Replacing side chains in a minibinder against a CopG family regulator

The target was a bacterial CopG family transcriptional regulator.

Target sequence: MDQQITLTLSEAALQRASNLAGVVSRPIEKILADALEYALPDIGSEVLPAVATLSNDEVVALAQARMNAKEDAQLSELLERQQAGALTNGDRATLNNLFQAYLRLWLRQSEALAEAVKRGLRESLSSVA

Starting binder: SPILEQIGAVLARYIAEGEISQEQAREIAEYLFRENLPAGLSTERLFSPETLRVFRRVLGEDFDPEEARRR

The predicted pose of the binder on its target:
Amino acid sequence: MDQQITLTLSEAALQRASNLAGVVSRPIEKILADALEYALPDIGSEVLPAVATLSNDEVVALAQARMNAKEDAQLSELLERQQAGALTNGDRATLNNLFQAYLRLWLRQSEALAEAVKRGLRESLSSVA
Amino acid sequence: SPILEQIGAVLARYIAEGEISQEQAREIAEYLFRENLPAGLSTERLFSPETLRVFRRVLGEDFDPEEARRR
């Protein structure tokens, strides 16, 4: 469910958002919303208590989590298209969604790895020596 | 990237609370970069100068994400 808020922006931030909106021919509100969604993680201040409450088996499983192989391949292909300058507008939205999902997984995995090390569970992790 | 900075902050918190060592945090980062980076994603694209500064403050000034990724 979408919600709306009102923001006061610095002159510099508004100018940069306005310039980008003109370059990419998109509404400034969309540019700002996308920038915030990319910049703000879902798991802000609440993440550490959640990992600390998990069982040892759950911590190890989370530390070993991987992105779905099909999504991983799709993300890699879209990143290659972006580097080559061949990204379509539809591809851009898909790339952003997959990249955010990848980064959120990576953040959760990092928390689980740190917790596993804290608990002395390194030997349970398949790739940790 | 703000998410990468949060990963650094997680590691920094665990170090500051004495729950893991800096060496352990560095091993965790190396595992993450080696095991989870999609093909075609370069560390140049991931690390802004600000993000790299955070990671070096947490993991040591000699931290190099390309070296951590290399196989």

Every structure and binding outcome here was computed, and none was measured.

1. The first candidate made the replacement Y31H in the binder's second helix, where Tyr31 hydrogen-bonded to target Arg66 and lay against Leu113 and Ser127. With histidine in place, predicted binding was about that of the starting design, which remained the template, meaning the best design so far. His31 kept only Leu113, suggesting that the tyrosine's hydrogen bond was dispensable.

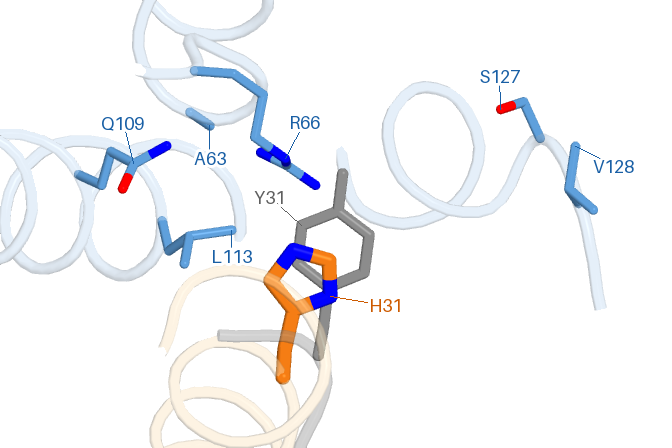
Y31H, with the old side chain gray, the new one orange, and target residues, including Arg66 and Leu113, blue. Dashes in these pictures mark polar contacts in a single prediction; the text follows the consensus of the predictions, so the two can differ.

2. L32D changed the neighboring leucine, which sat among target Trp106, Gln109, Ser110 and Leu113. It weakened predicted binding. No reliable pose emerged, but burying a charge there would probably be costly.

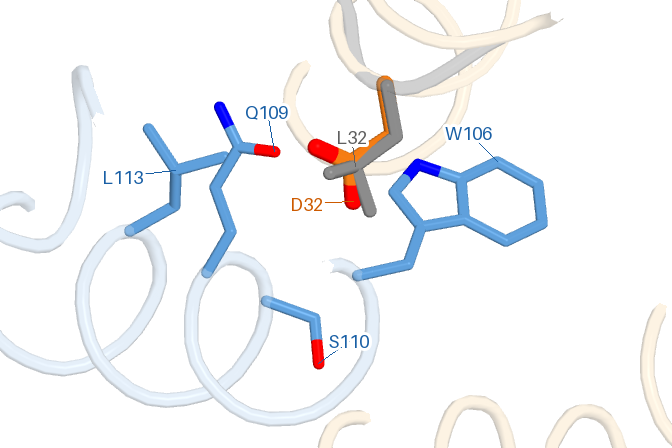
L32D laid onto the earlier pose, among target Trp106, Gln109, Ser110 and Leu113.

3. A39L enlarged a loop alanine that grazed target Ser76. This candidate was expected to bind about as tightly as the template. Leu39 only brushed target Asp72, Ser76 and Leu79, apparently burying too little to matter.

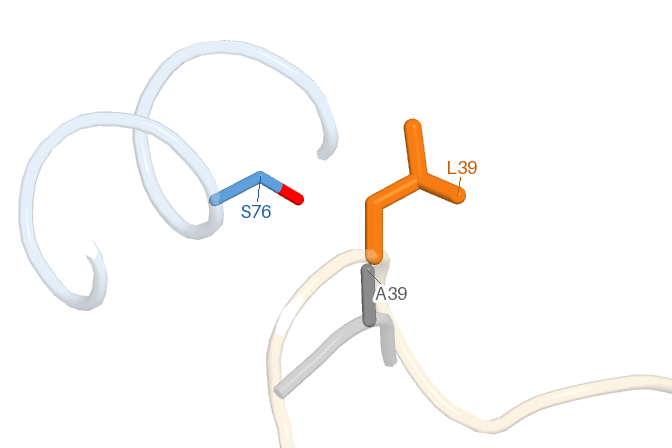
A39L beside target Ser76.

4. I7V shortened a first-helix residue resting on target Trp106, Leu107 and Ser110. It made little difference to computed binding and was not kept. Val7 lost Trp106 but held the other two, which seemed sufficient.

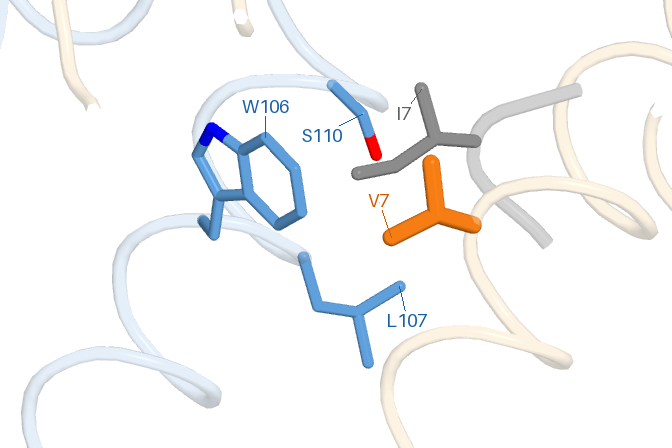
I7V against target Trp106, Leu107 and Ser110.

5. L32Q returned to the leucine surrounded by target Trp106, Gln109, Ser110 and Leu113. Modelled affinity rose, and this candidate became the template. Gln32 preserved most of the packing while hydrogen-bonding to Trp106, including its backbone, and to Gln109 and Ser110. Its neutral amide probably satisfied polar groups that leucine's side chain could only cover.

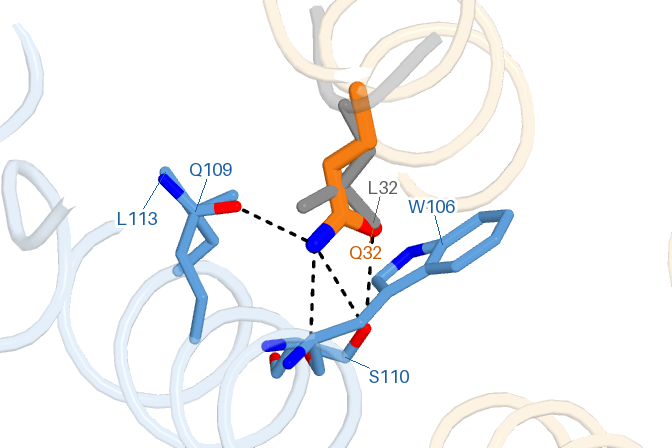
L32Q among target Trp106, Gln109, Ser110 and Leu113.

6. E19A removed a loop glutamate's salt bridge to target Lys118. With alanine in place, predicted binding was about the same, and the template stood. Ala19 still touched Lys118. Exposed salt bridges often contribute little because water competes for both charges, as it may have here.

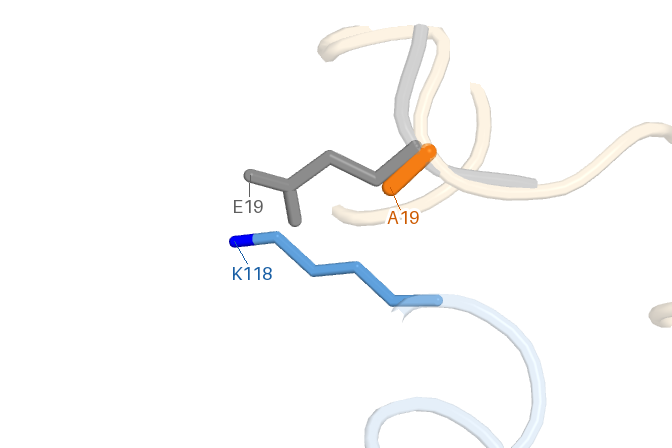
E19A beside target Lys118.

7. E19I+Q32V+F33Y+L37I altered four binder residues: Glu19, paired with target Lys118; Gln32, with its hydrogen bonds; Phe33, on target Trp106; and loop residue Leu37, skimming target Tyr102 and Trp106. The combination greatly weakened predicted binding. Val32 touched Trp106 and Gln109 without hydrogen bonds, and the first helix lost contacts with target Leu107 and Glu111. Losing the amide was a plausible cause, though no replacement was isolated.

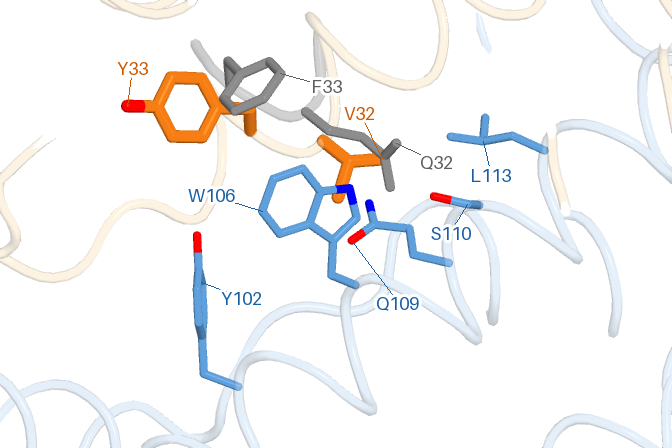
Q32V and F33Y near target Tyr102, Trp106 and Gln109.

8. E19A+Q32L+L41V+V58I again changed binder Glu19 and Gln32, along with loop residue Leu41, on target Leu79 and Phe99, and third-helix Val58, which had no steady partner. This candidate was expected to bind less tightly. Leu32 packed without hydrogen bonds, and Val41 lost Leu79. Those losses may have outweighed new contacts, such as Ile58 against target Val23.

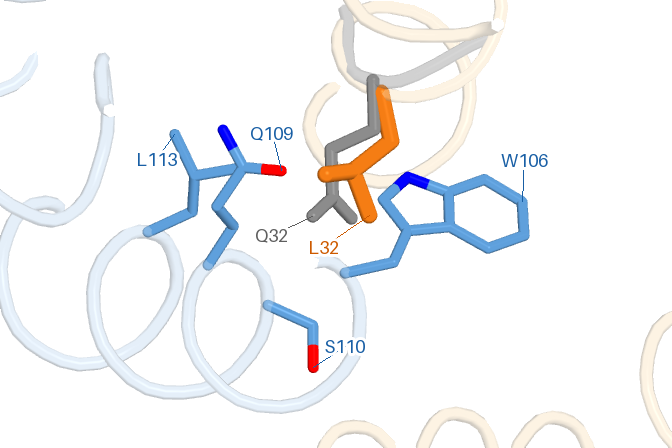
Q32L near target Trp106, Gln109 and Ser110, with the old binder laid onto the new pose.

9. Q6A+V10E+I28V+Q32I involved the first two helices. Binder Gln6 had touched target Leu107, Val10 had touched Glu111, Ile28 had covered Leu113, Ala114 and Val117, and Gln32 had supplied its hydrogen bonds. Together the replacements made computed binding far weaker, with no trustworthy pose. Repulsion between Glu10 and target Glu111, and loss of the amide at 32, were possible reasons.

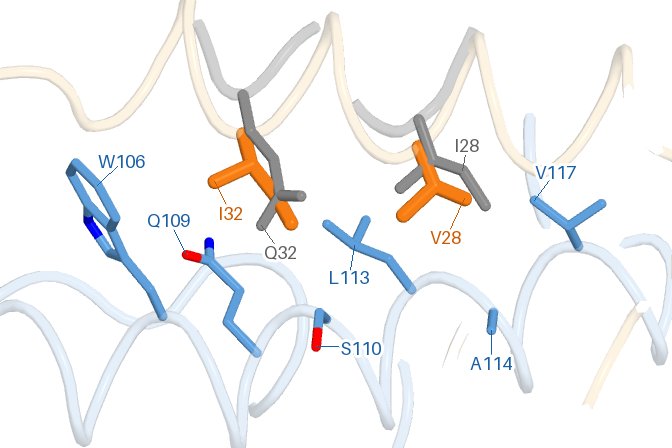
Q32I and I28V with target Trp106, Leu113, Ala114 and Val117.

10. I7M+V10N+L11I+E27D changed binder Ile7, on target Trp106 and Leu107; Val10, on Glu111; Leu11, just reaching Ala114; and Glu27, then without a steady partner. Modelled affinity fell sharply. No dependable pose was available to explain it, although three changes within the first helix could have disturbed its fit.

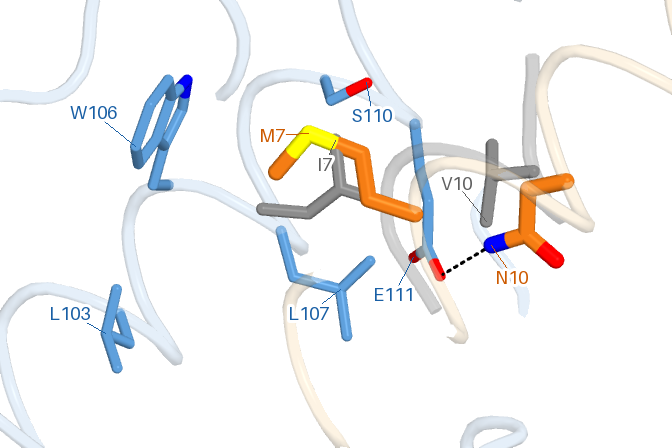
I7M and V10N with target Trp106, Leu107 and Glu111.

11. I3E+L4F+F33Y+E35F changed binder Ile3, Leu4 and Phe33, which between them covered target Leu103, Trp106 and Leu107, and Glu35, which grazed target Arg66. With these in place, predicted binding was far worse. The pose was uncertain, but a charge and extra bulk may have suited this hydrophobic patch poorly.

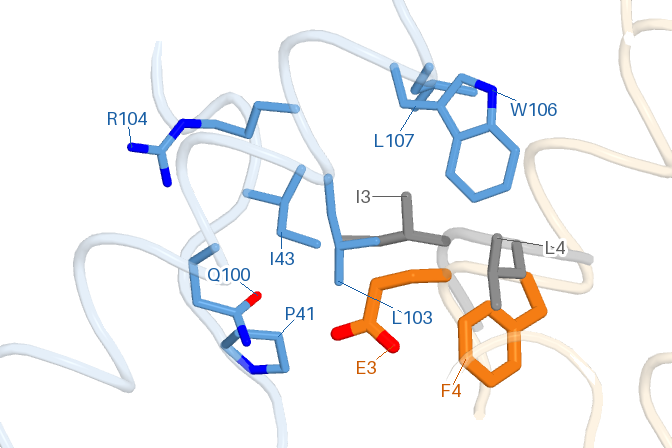
I3E and L4F with target Leu103, Trp106 and Leu107.

12. Q6R replaced the first-helix glutamine lying on target Leu107. It left predicted binding essentially unchanged and was not carried forward. Arg6 kept Leu107 and also reached target Tyr38, a contact that apparently added little.

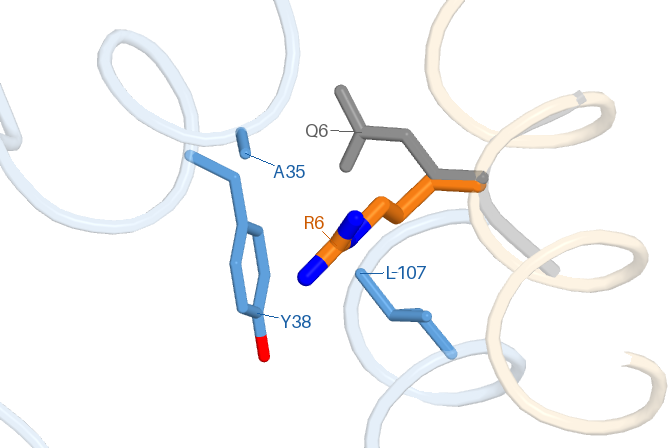
Q6R near target Tyr38 and Leu107, with the old binder laid onto the new pose.

13. F33I exchanged the second-helix ring resting on target Trp106 for a branched aliphatic side chain. This candidate was expected to bind more tightly and became the template. Ile33 still met Trp106, while binder Gln6 gained target Ile43 and binder Ile28 lost target Val117. The smaller residue perhaps fitted the tryptophan better, though the contacts did not settle why.

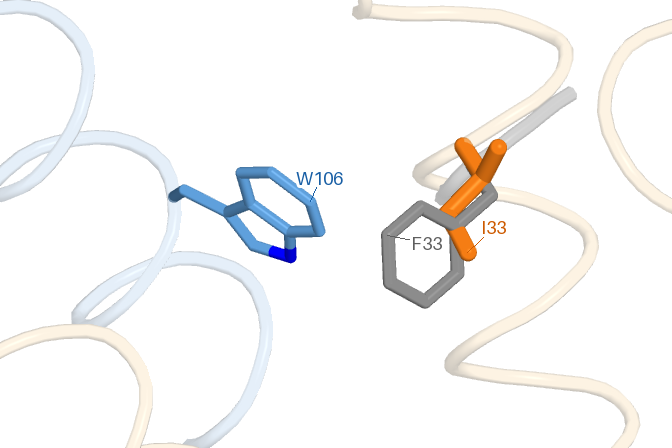
F33I against target Trp106.

14. Q32N removed one methylene from the glutamine bonded to target Trp106, Gln109 and Ser110. It made computed binding much weaker. Asn32 still touched Trp106 but hydrogen-bonded only to Ser110, and it lost target Leu113. The site seemed to need glutamine's reach as well as its amide.

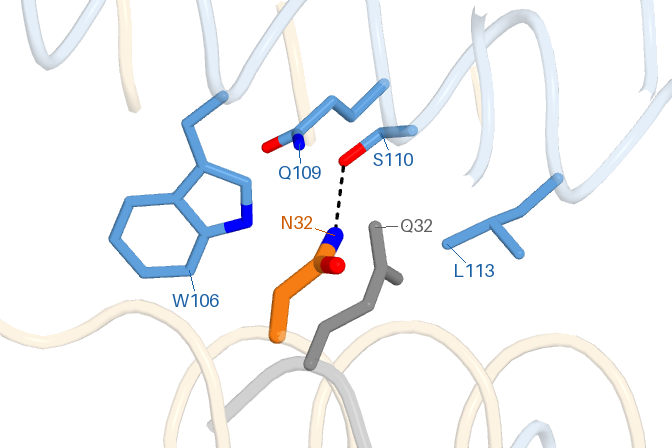
Q32N among target Trp106, Gln109, Ser110 and Leu113.

15. P2S+E19A+R45Q+L52R changed binder loop residues Glu19, paired with target Lys118, and Arg45, hydrogen-bonded to target Gln82, plus Pro2 and Leu52, which lacked steady contacts. Modelled affinity rose, and all four replacements entered the template. Ala19 stayed against Lys118, Gln45 brushed target Gln83, and Ser2 and Arg52 found no steady partners. A new salt bridge from binder Arg13 to target Glu111 may have helped, but no single replacement could be credited; E19A alone had been neutral.

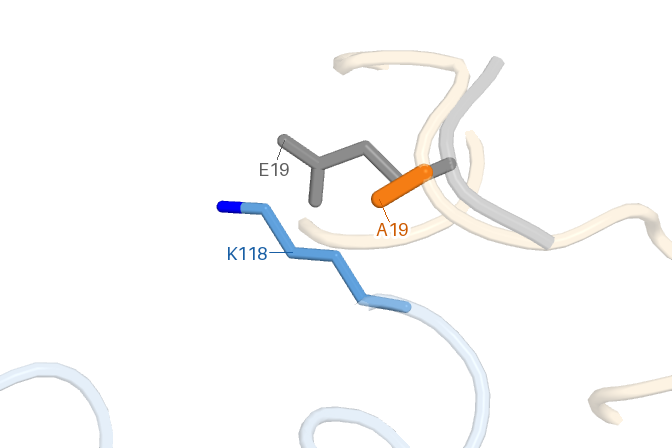
E19A next to target Lys118.

16. S1L+Y14F+Y31F+G40K removed the hydroxyls of binder Tyr14 and Tyr31, hydrogen-bonded to target Glu115 and Arg66 respectively. Binder Ser1 had no steady contact, and loop residue Gly40 skimmed target Leu79 and Gln83. With these replacements, predicted binding was far worse. Both hydrogen bonds vanished, as did position 14's contact with target Lys118 and the Arg13 salt bridge, although Lys40 paired with target Glu80. Since Y31H had been tolerated, Y14F was the more suspect tyrosine change, but it was never tested alone.

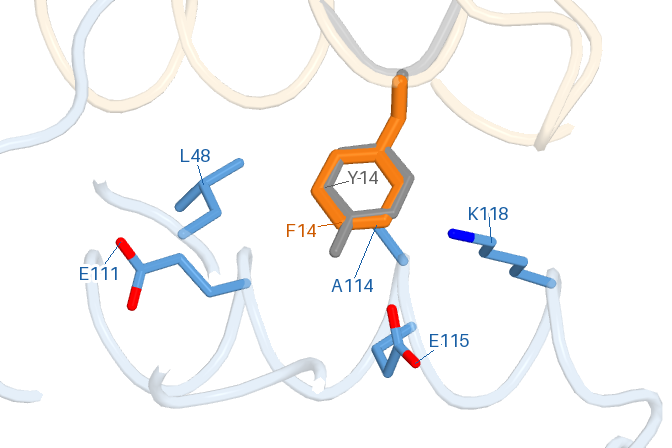
Y14F near target Ala114, Glu115 and Lys118.

17. A19V enlarged the loop alanine touching target Lys118. It greatly weakened predicted binding. Val19 still met Lys118, but binder Tyr14 lost its packing against target Glu115 and Lys118, and the Arg13 salt bridge disappeared. Because the longer glutamate had been tolerated, branching near the backbone was a likelier problem than size alone.

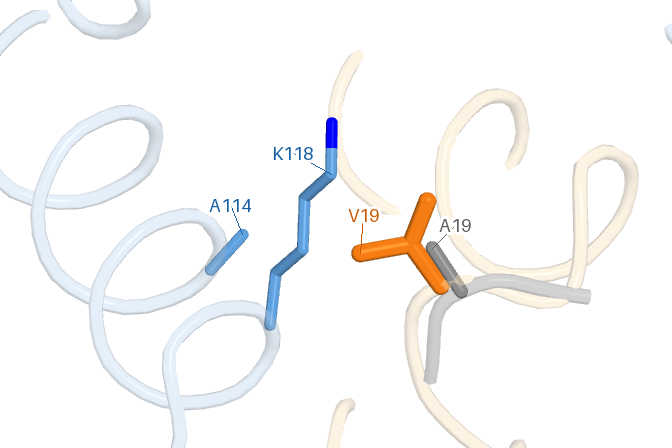
A19V near target Ala114 and Lys118, with the old binder laid onto the new pose.

The best design overall was candidate 15, carrying P2S+E19A+L32Q+F33I+R45Q+L52R. It was predicted to bind far better than the start, with a confidently modelled interface.

Final binder: SSILEQIGAVLARYIAEGAISQEQAREIAEYQIRENLPAGLSTEQLFSPETRRVFRRVLGEDFDPEEARRR

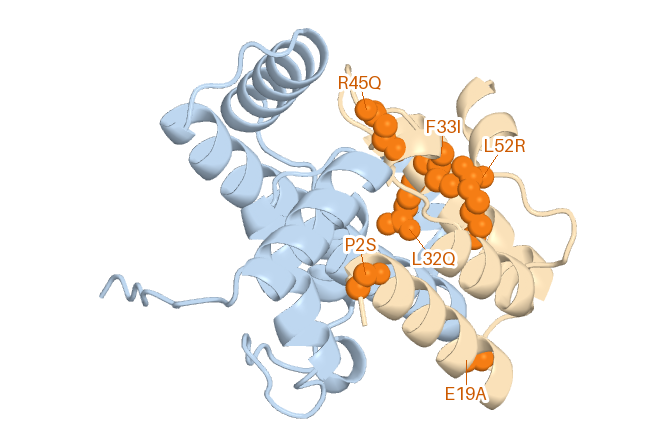
The final complex, with the target pale blue, the binder pale orange, and side chains that differ from the start as orange spheres.

So what did this target want? The predictions favored a hydrophobic cover over target Leu103, Trp106 and Leu107, supplied by binder Ile3, Leu4, Ile7, Ile33, Leu37, Leu46 and Phe47, with isoleucine preferred to phenylalanine at 33. Binder Ile28 extended the packing to target Leu113 and Ala114, and Pro38 and Leu41 extended it toward target Leu79. Amid this packing, they favored glutamine at binder position 32, neutral and long enough to hydrogen-bond to target Trp106, Gln109 and Ser110.

Farther along, the favored design held binder Arg13 against target Glu111, Tyr14 against Glu115, and a small Ala19 beside Lys118. Binder positions 6, 7, 31 and 39 each tolerated the replacement tried there alone. The predictions argued against aspartate or asparagine at 32 and valine at 19. Less certainly, since the evidence came from combinations, they also disfavored acidic residues at 3 and 10 and removal of the Tyr14 hydroxyl.